Q: The target is a response regulator from Paracoccus liaowanqingii.

Target sequence: MLSPAGRVPHLVRRPGLSRPDRLRRHLVTARAPARRVLIVEDDWLIASLCAVELERAGLAVTGPFPAVAPALDAIDAGLVDVALLDVHLGPEDSFAVVDRLDALGIPLAFLTGYDASDLPQRYAARPLITKPVRMGHLLEIVRDLLDPGDNS

Starting minibinder: MSEKMIKPAVFYDGEWYPAEGPESLVRKSLKSGKLIIVAEIKGKLFFVGENSSEEERRKAIEKAKKIIKENQ

A: Every structure and binding outcome here comes from prediction rather than measurement.

Q: Does phenylalanine in place of the binder's Ser29 strengthen binding?

A: No, predicted binding gets far weaker. Ser29, on the first helix, hydrogen-bonds to the target's Trp44, and with phenylalanine no reliable complex emerges. The ring cannot make that bond and probably crowds the site.

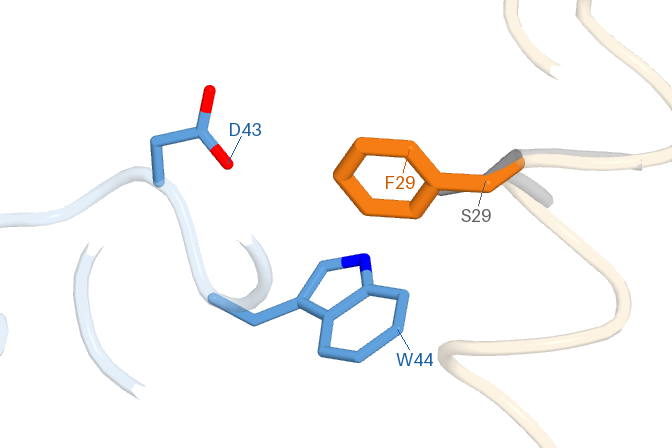
Phenylalanine in place of Ser29 near Asp43 and Trp44, with the old side chain gray, the new one orange and target residues blue. Here and below, any dashes link polar atoms that lie close in one sampled model; the description keeps to bonds found in a majority of the models.

Q: Would leucine in place of Val10 disrupt binding?

A: Yes, it is predicted to disrupt it severely. Val10, on the first strand, rests against the target's Leu45, while the leucine variant finds no dependable placement. Leucine is longer and less suited to strands, so it may fit poorly.

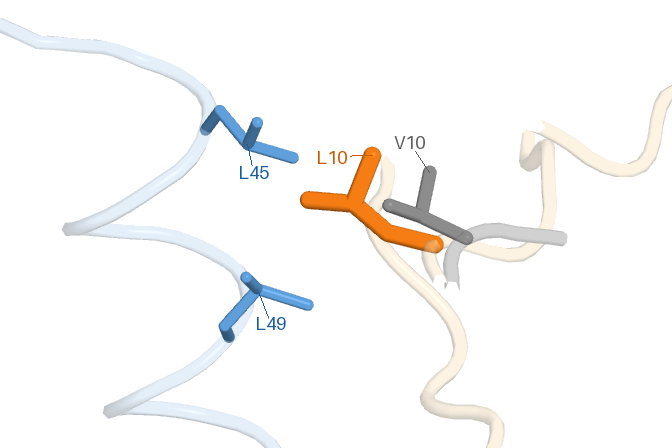
Leucine in place of Val10, with the target's Leu45 and Leu49.

Q: True or false: leucine in place of Tyr17 would boost affinity.

A: False; predicted affinity drops sharply. From the second strand, Tyr17 lies against the target's Leu49, Val52, Glu53 and Arg56 and hydrogen-bonds to Glu53. Leucine lacks both the broad ring and the hydroxyl, which may be why its docking is uncertain.

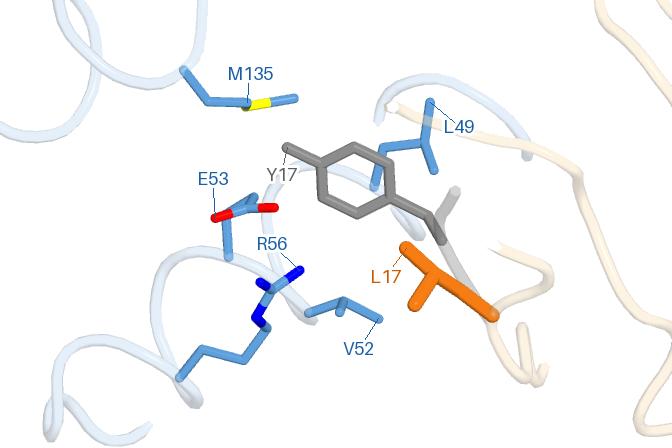
Leucine in place of Tyr17, with the target's Leu49, Val52, Glu53 and Arg56.

Q: What's the binding outcome of threonine in place of Ser29?

A: A large predicted reduction, with no trustworthy bound arrangement. Threonine keeps a hydroxyl that could in principle bond to the target's Trp44, so its extra methyl group may be the problem, crowding the site or misdirecting the hydroxyl.

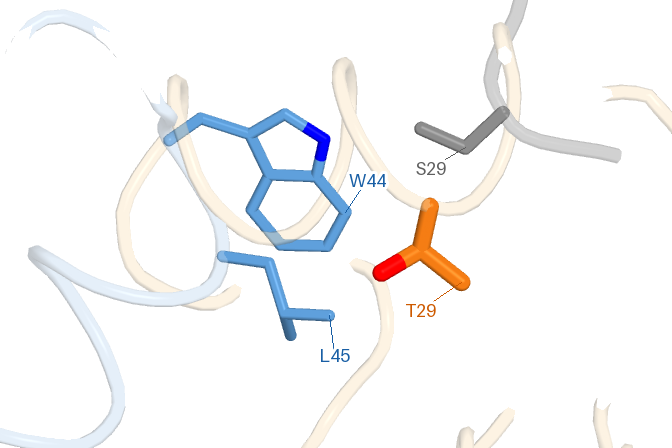
Threonine in place of Ser29, with the target's Trp44 and Leu45.

Q: Say what proline in place of Asp13 does to the interaction.

A: It greatly loosens the modelled interaction, leaving the binder's position unresolved. Asp13 sits in a loop and hydrogen-bonds to the backbone of the target's Met135. Proline has no polar side chain or backbone NH, and it may also distort the turn.

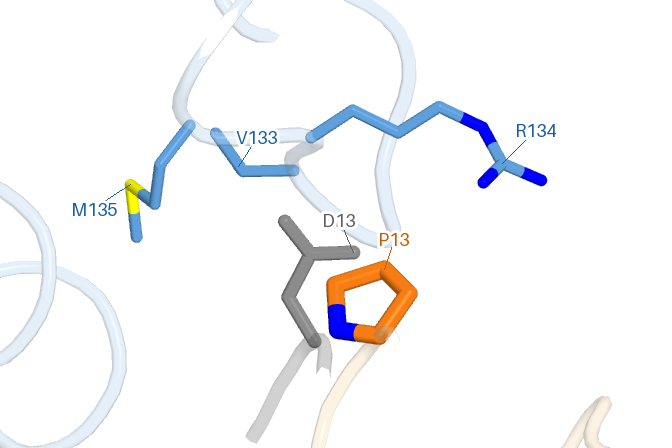
Proline in place of Asp13, with the target's Val133, Arg134 and Met135.

Q: Does glutamate in place of Pro8 strengthen binding?

A: No, binding is expected to be much weaker. Pro8, on the first strand, leans on the target's Trp44, and the glutamate variant has no convincing fit. A negative charge is probably a poor partner for that largely nonpolar ring.

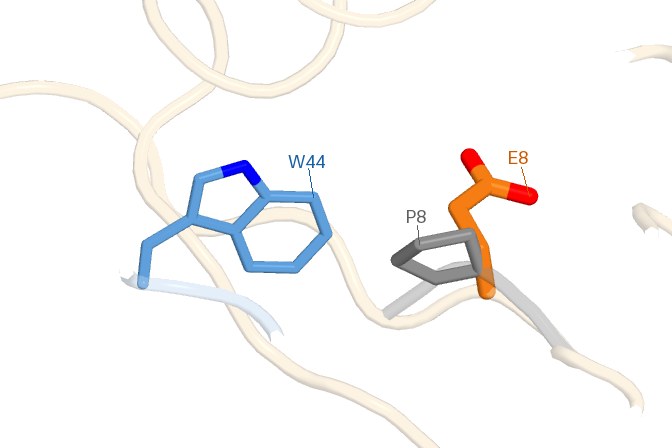
Glutamate in place of Pro8, with the target's Trp44.

Q: Would glycine in place of Tyr12, together with leucine in place of Lys34, disrupt binding?

A: Yes, the predicted disruption is large, and no credible complex forms. Tyr12, on the first strand, contacts the target's Ile46, Leu49, Val133 and Met135 and hydrogen-bonds to the Val133 backbone. Lys34, in a loop, forms a salt bridge with the target's Asp43. The ring and the charge disappear together, so the blame cannot be divided. The starting design remains the current lead.

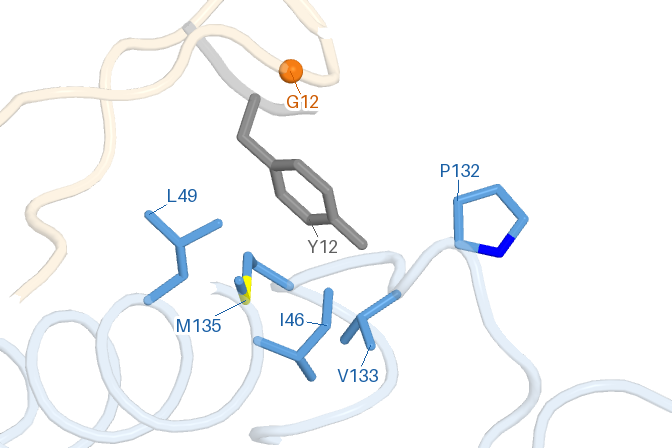
Glycine in place of Tyr12, with the target's Ile46, Leu49, Val133 and Met135.

Q: True or false: valine in place of Ala19, with lysine in place of Leu25, would boost affinity.

A: True, predicted affinity goes up, and this becomes the current lead. On the second strand, Ala19 reaches only the target's Trp44, whereas valine also meets Leu45, Ser48 and Leu49. On the first helix, lysine lies against Trp44 as leucine does. Better filling by valine is plausible, but neither mutation is tested alone.

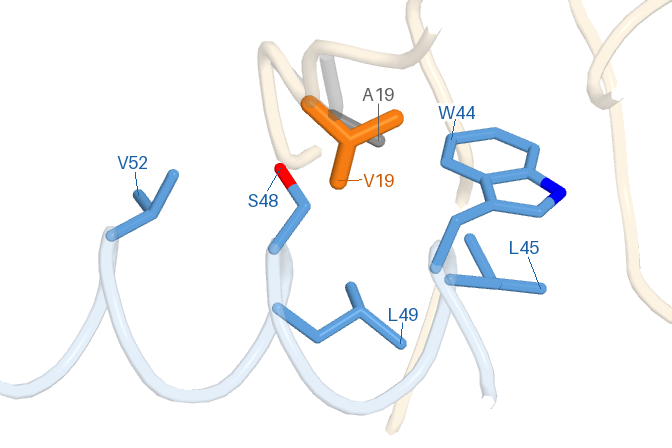
Valine in place of Ala19, with the target's Trp44, Leu45, Ser48 and Leu49.

Q: What's the binding outcome of isoleucine in place of Gly21?

A: A predicted reduction. Gly21, on the second strand, grazes the target's Trp44, and isoleucine only brushes Ser48. The binder's Glu15 gains a salt bridge to Arg56, but Pro18 loses the target's Val52, and Val19 loses Trp44 and Leu45. The added bulk seems to unseat the strand.

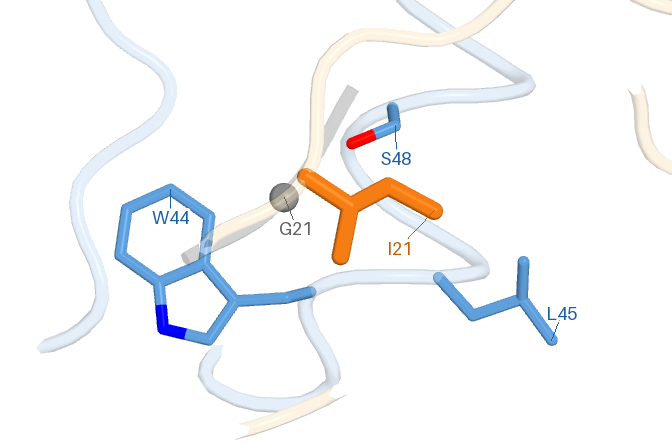
Isoleucine in place of Gly21, with the target's Trp44, Leu45 and Ser48.

Q: Say what phenylalanine in place of Pro18 does to the interaction.

A: Nothing notable; the modelled interaction holds. Pro18, on the second strand, sits against the target's Val52, which phenylalanine hardly reaches, and the binder's Val19 loses Leu45. These contacts appear dispensable here, but the ring brings no gain, so proline stays.

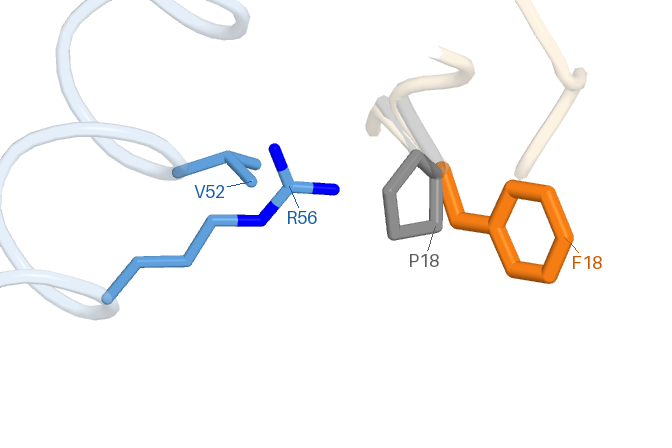
Phenylalanine in place of Pro18, with the target's Val52 and Arg56.

Q: Does valine in place of Leu35, with alanine in place of the binder's Ser52, strengthen binding?

A: No, predicted binding gets weaker. Leu35, on the third strand, touches the target's Trp44 and Leu45; the shorter valine keeps only Leu45, which the binder's Val19 loses. Loop position 52 has no lasting target contact either way. That points toward position 35, though this pair cannot prove it.

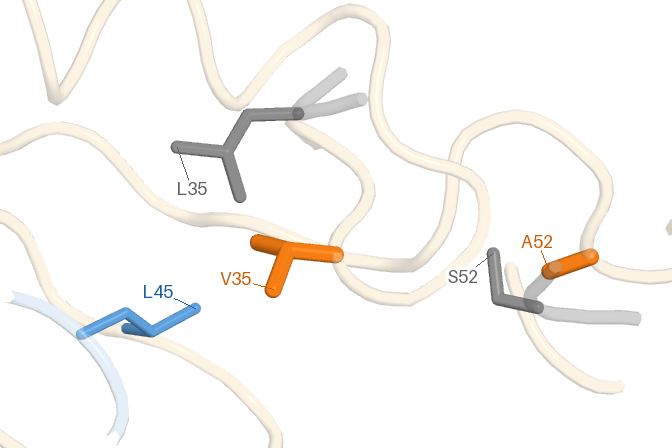
Valine in place of Leu35 and alanine in place of Ser52, with the target's Leu45.

Q: Would isoleucine in place of Ser29 disrupt binding?

A: Yes, heavily, in the prediction. Isoleucine trades the hydrogen bond to the target's Trp44 for nonpolar contact with Trp44 and Leu45. The binder's Val10 picks up Leu49, but Pro18 loses Val52, Val19 loses Leu45, and Glu20 loses its backbone bond to Ser48. As with phenylalanine and threonine, anything larger than serine seems to fit badly.

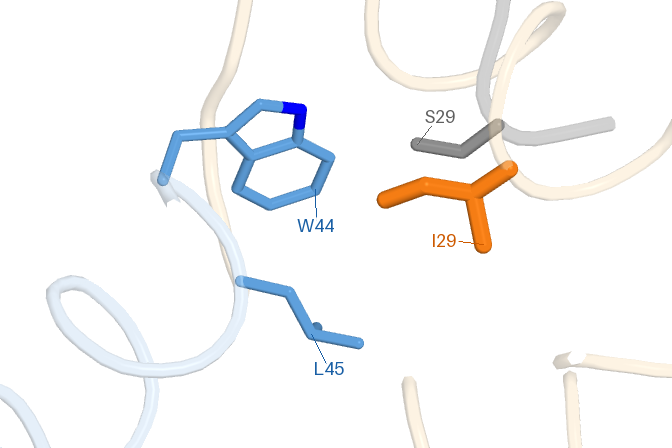
Isoleucine in place of Ser29, with the target's Trp44 and Leu45.

Q: True or false: isoleucine in place of Pro8 would boost affinity.

A: True, predicted affinity rises greatly, and this becomes the current lead. In the preceding lead, Pro8 only skims the target's Trp44, while isoleucine settles against it. Given the glutamate result, this position appears to favor a nonpolar side chain that reaches the ring.

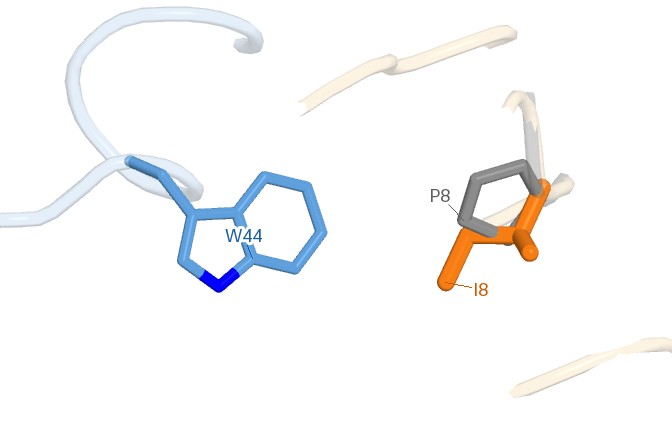
Isoleucine in place of Pro8, with the target's Trp44.

Q: What's the binding outcome of glycine in place of Pro22?

A: A large predicted reduction, with no reliable docking. Pro22, on the second strand, has only glancing contact with the target's Trp44, so contacts hardly explain this. Its rigidity may hold the backbone in shape just before the helix.

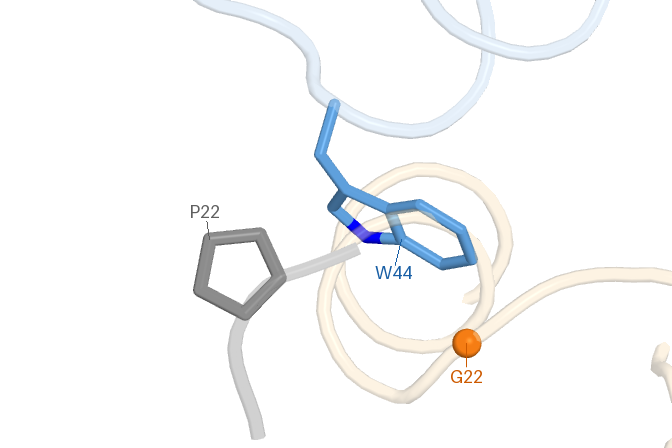
Glycine in place of Pro22, with the target's Trp44.

Q: Say what glutamine in place of Lys25, with glycine in place of Ser29, does to the interaction.

A: Together they loosen the modelled interaction. Glutamine still lies against the target's Trp44, but Lys25's backbone hydrogen bond to it is gone, and glycine makes no steady contact. The binder's Pro22 gains Trp44, while Ile8 loses it, Pro18 loses Val52 and Val19 loses Leu45. Losing both bonds to Trp44 may matter, but neither mutation is isolated.

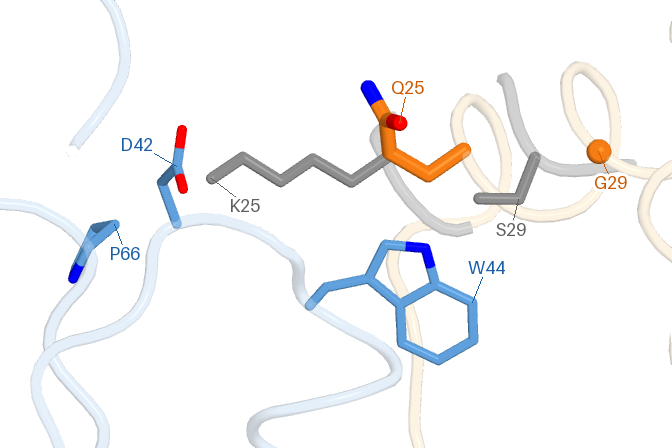
Glutamine in place of Lys25 and glycine in place of Ser29, with the target's Asp42, Trp44 and Pro66.

Q: Does valine in place of Leu35, on its own, strengthen binding?

A: No, predicted binding gets far weaker. Valine loses the target's Trp44 and scarcely meets Leu45. The binder's Val10 shifts from Leu45 to Leu49, Val19 loses Leu45, and Pro18 loses Val52. Leucine's reach seems to support the surrounding packing.

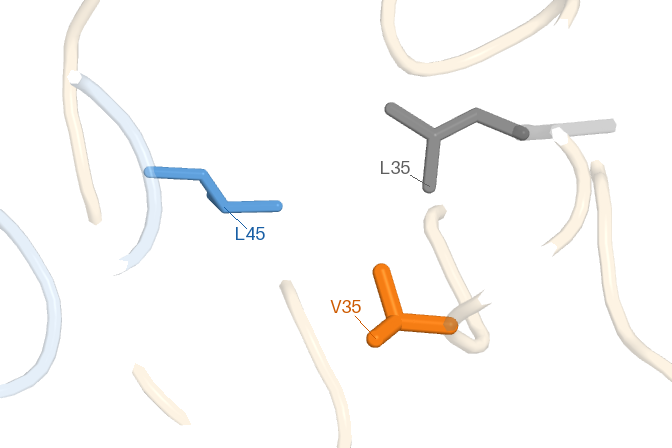
Valine in place of Leu35, with the target's Leu45.

Q: Would glutamine in place of Glu20 disrupt binding?

A: No, predicted binding looks undisturbed. Both residues hydrogen-bond from the second strand to the target's Ser48 through their backbone, which likely makes the charge unimportant. The current lead keeps glutamate.

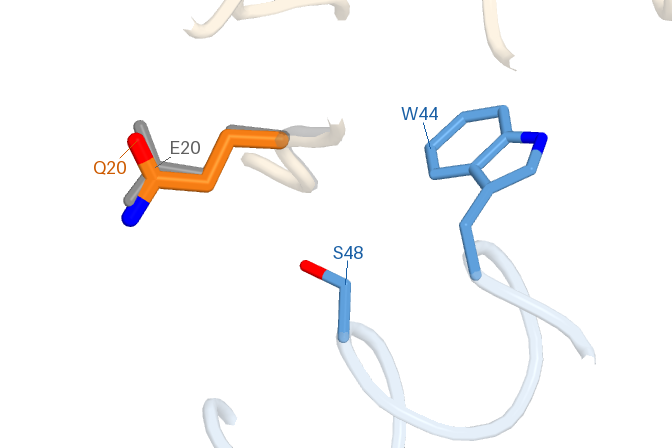
Glutamine in place of Glu20, with the target's Trp44 and Ser48.

Q: True or false: alanine in place of Leu35 would boost affinity.

A: False; predicted affinity goes down. Alanine misses the target's Trp44 and only grazes Leu45. The binder's Val10 gains Leu49 and Tyr12 gains Ile46, but Ile8 loses Trp44, Pro18 loses Val52 and Val19 loses Leu45. Short reach again seems costly, though the contacts do not explain why valine suffers more.

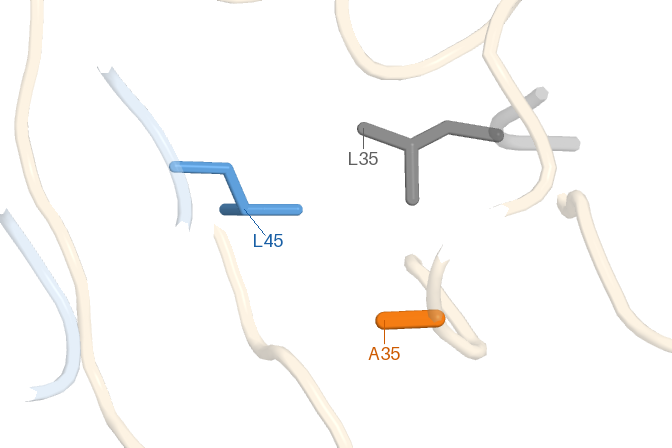
Alanine in place of Leu35, with the target's Leu45.

Q: What's the binding outcome of tyrosine in place of Leu35?

A: A predicted reduction. Tyrosine hydrogen-bonds to the target's Asp43 and contacts Leu45 and Ile46, but gives up Trp44. The binder's Val10 gains Leu49 and Tyr12 gains Ile46, yet Pro18 loses Val52, Glu20 loses its bond to Ser48, and Glu15 approaches the like-charged Glu53. All three replacements lose Trp44, suggesting that leucine's shape matters more than bulk.

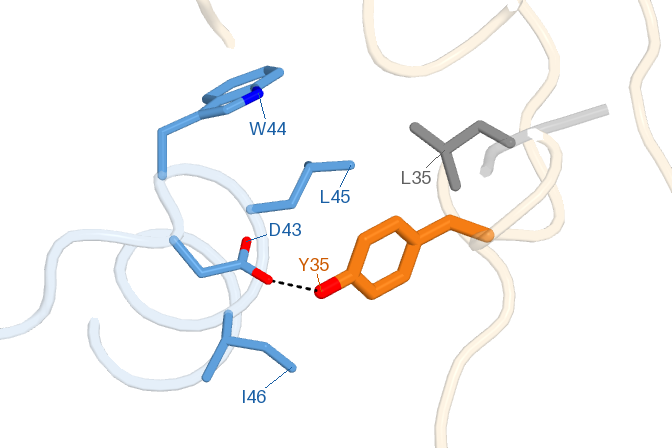
Tyrosine in place of Leu35, with the target's Asp43, Trp44, Leu45 and Ile46.

Q: Which design is best overall?

A: The one carrying Ile8, Val19 and Lys25, which has a confidently modelled interface and is predicted to bind far better than the start.

Final sequence: MSEKMIKIAVFYDGEWYPVEGPESKVRKSLKSGKLIIVAEIKGKLFFVGENSSEEERRKAIEKAKKIIKENQ

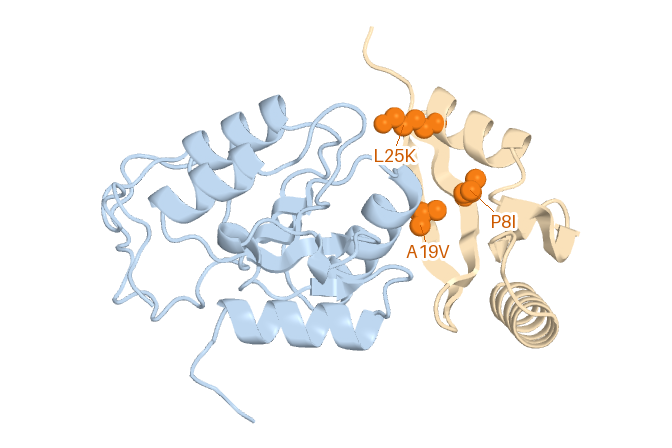
The final complex, with the target pale blue, the binder pale orange and side chains that differ from the start as orange spheres.

Q: What does this target want from a binder?

A: The predictions favor close, well-fitted packing around the target's Trp44 and Leu45. On the binder, that means isoleucine at 8, compact valine at 10 and leucine at 35, with Val19, Lys25 and Val26 completing the cluster and a small serine at 29 bonding to Trp44.

They also favor keeping Tyr17 across the target's helix from Leu49 to Arg56, and Asp13 bonded to the Met135 backbone. Tyr12 against Val133 and Met135, and Lys34 paired with Asp43, look worth keeping, though they are only changed together. Binder positions 18 and 20 tolerate the substitutions tried.

They disfavor negative charge at 8, added bulk at 10, 21 or 29, proline at 13, glycine at 22, and smaller or aromatic residues at 35. New contacts elsewhere tend not to compensate when the fit around the target's Trp44 suffers.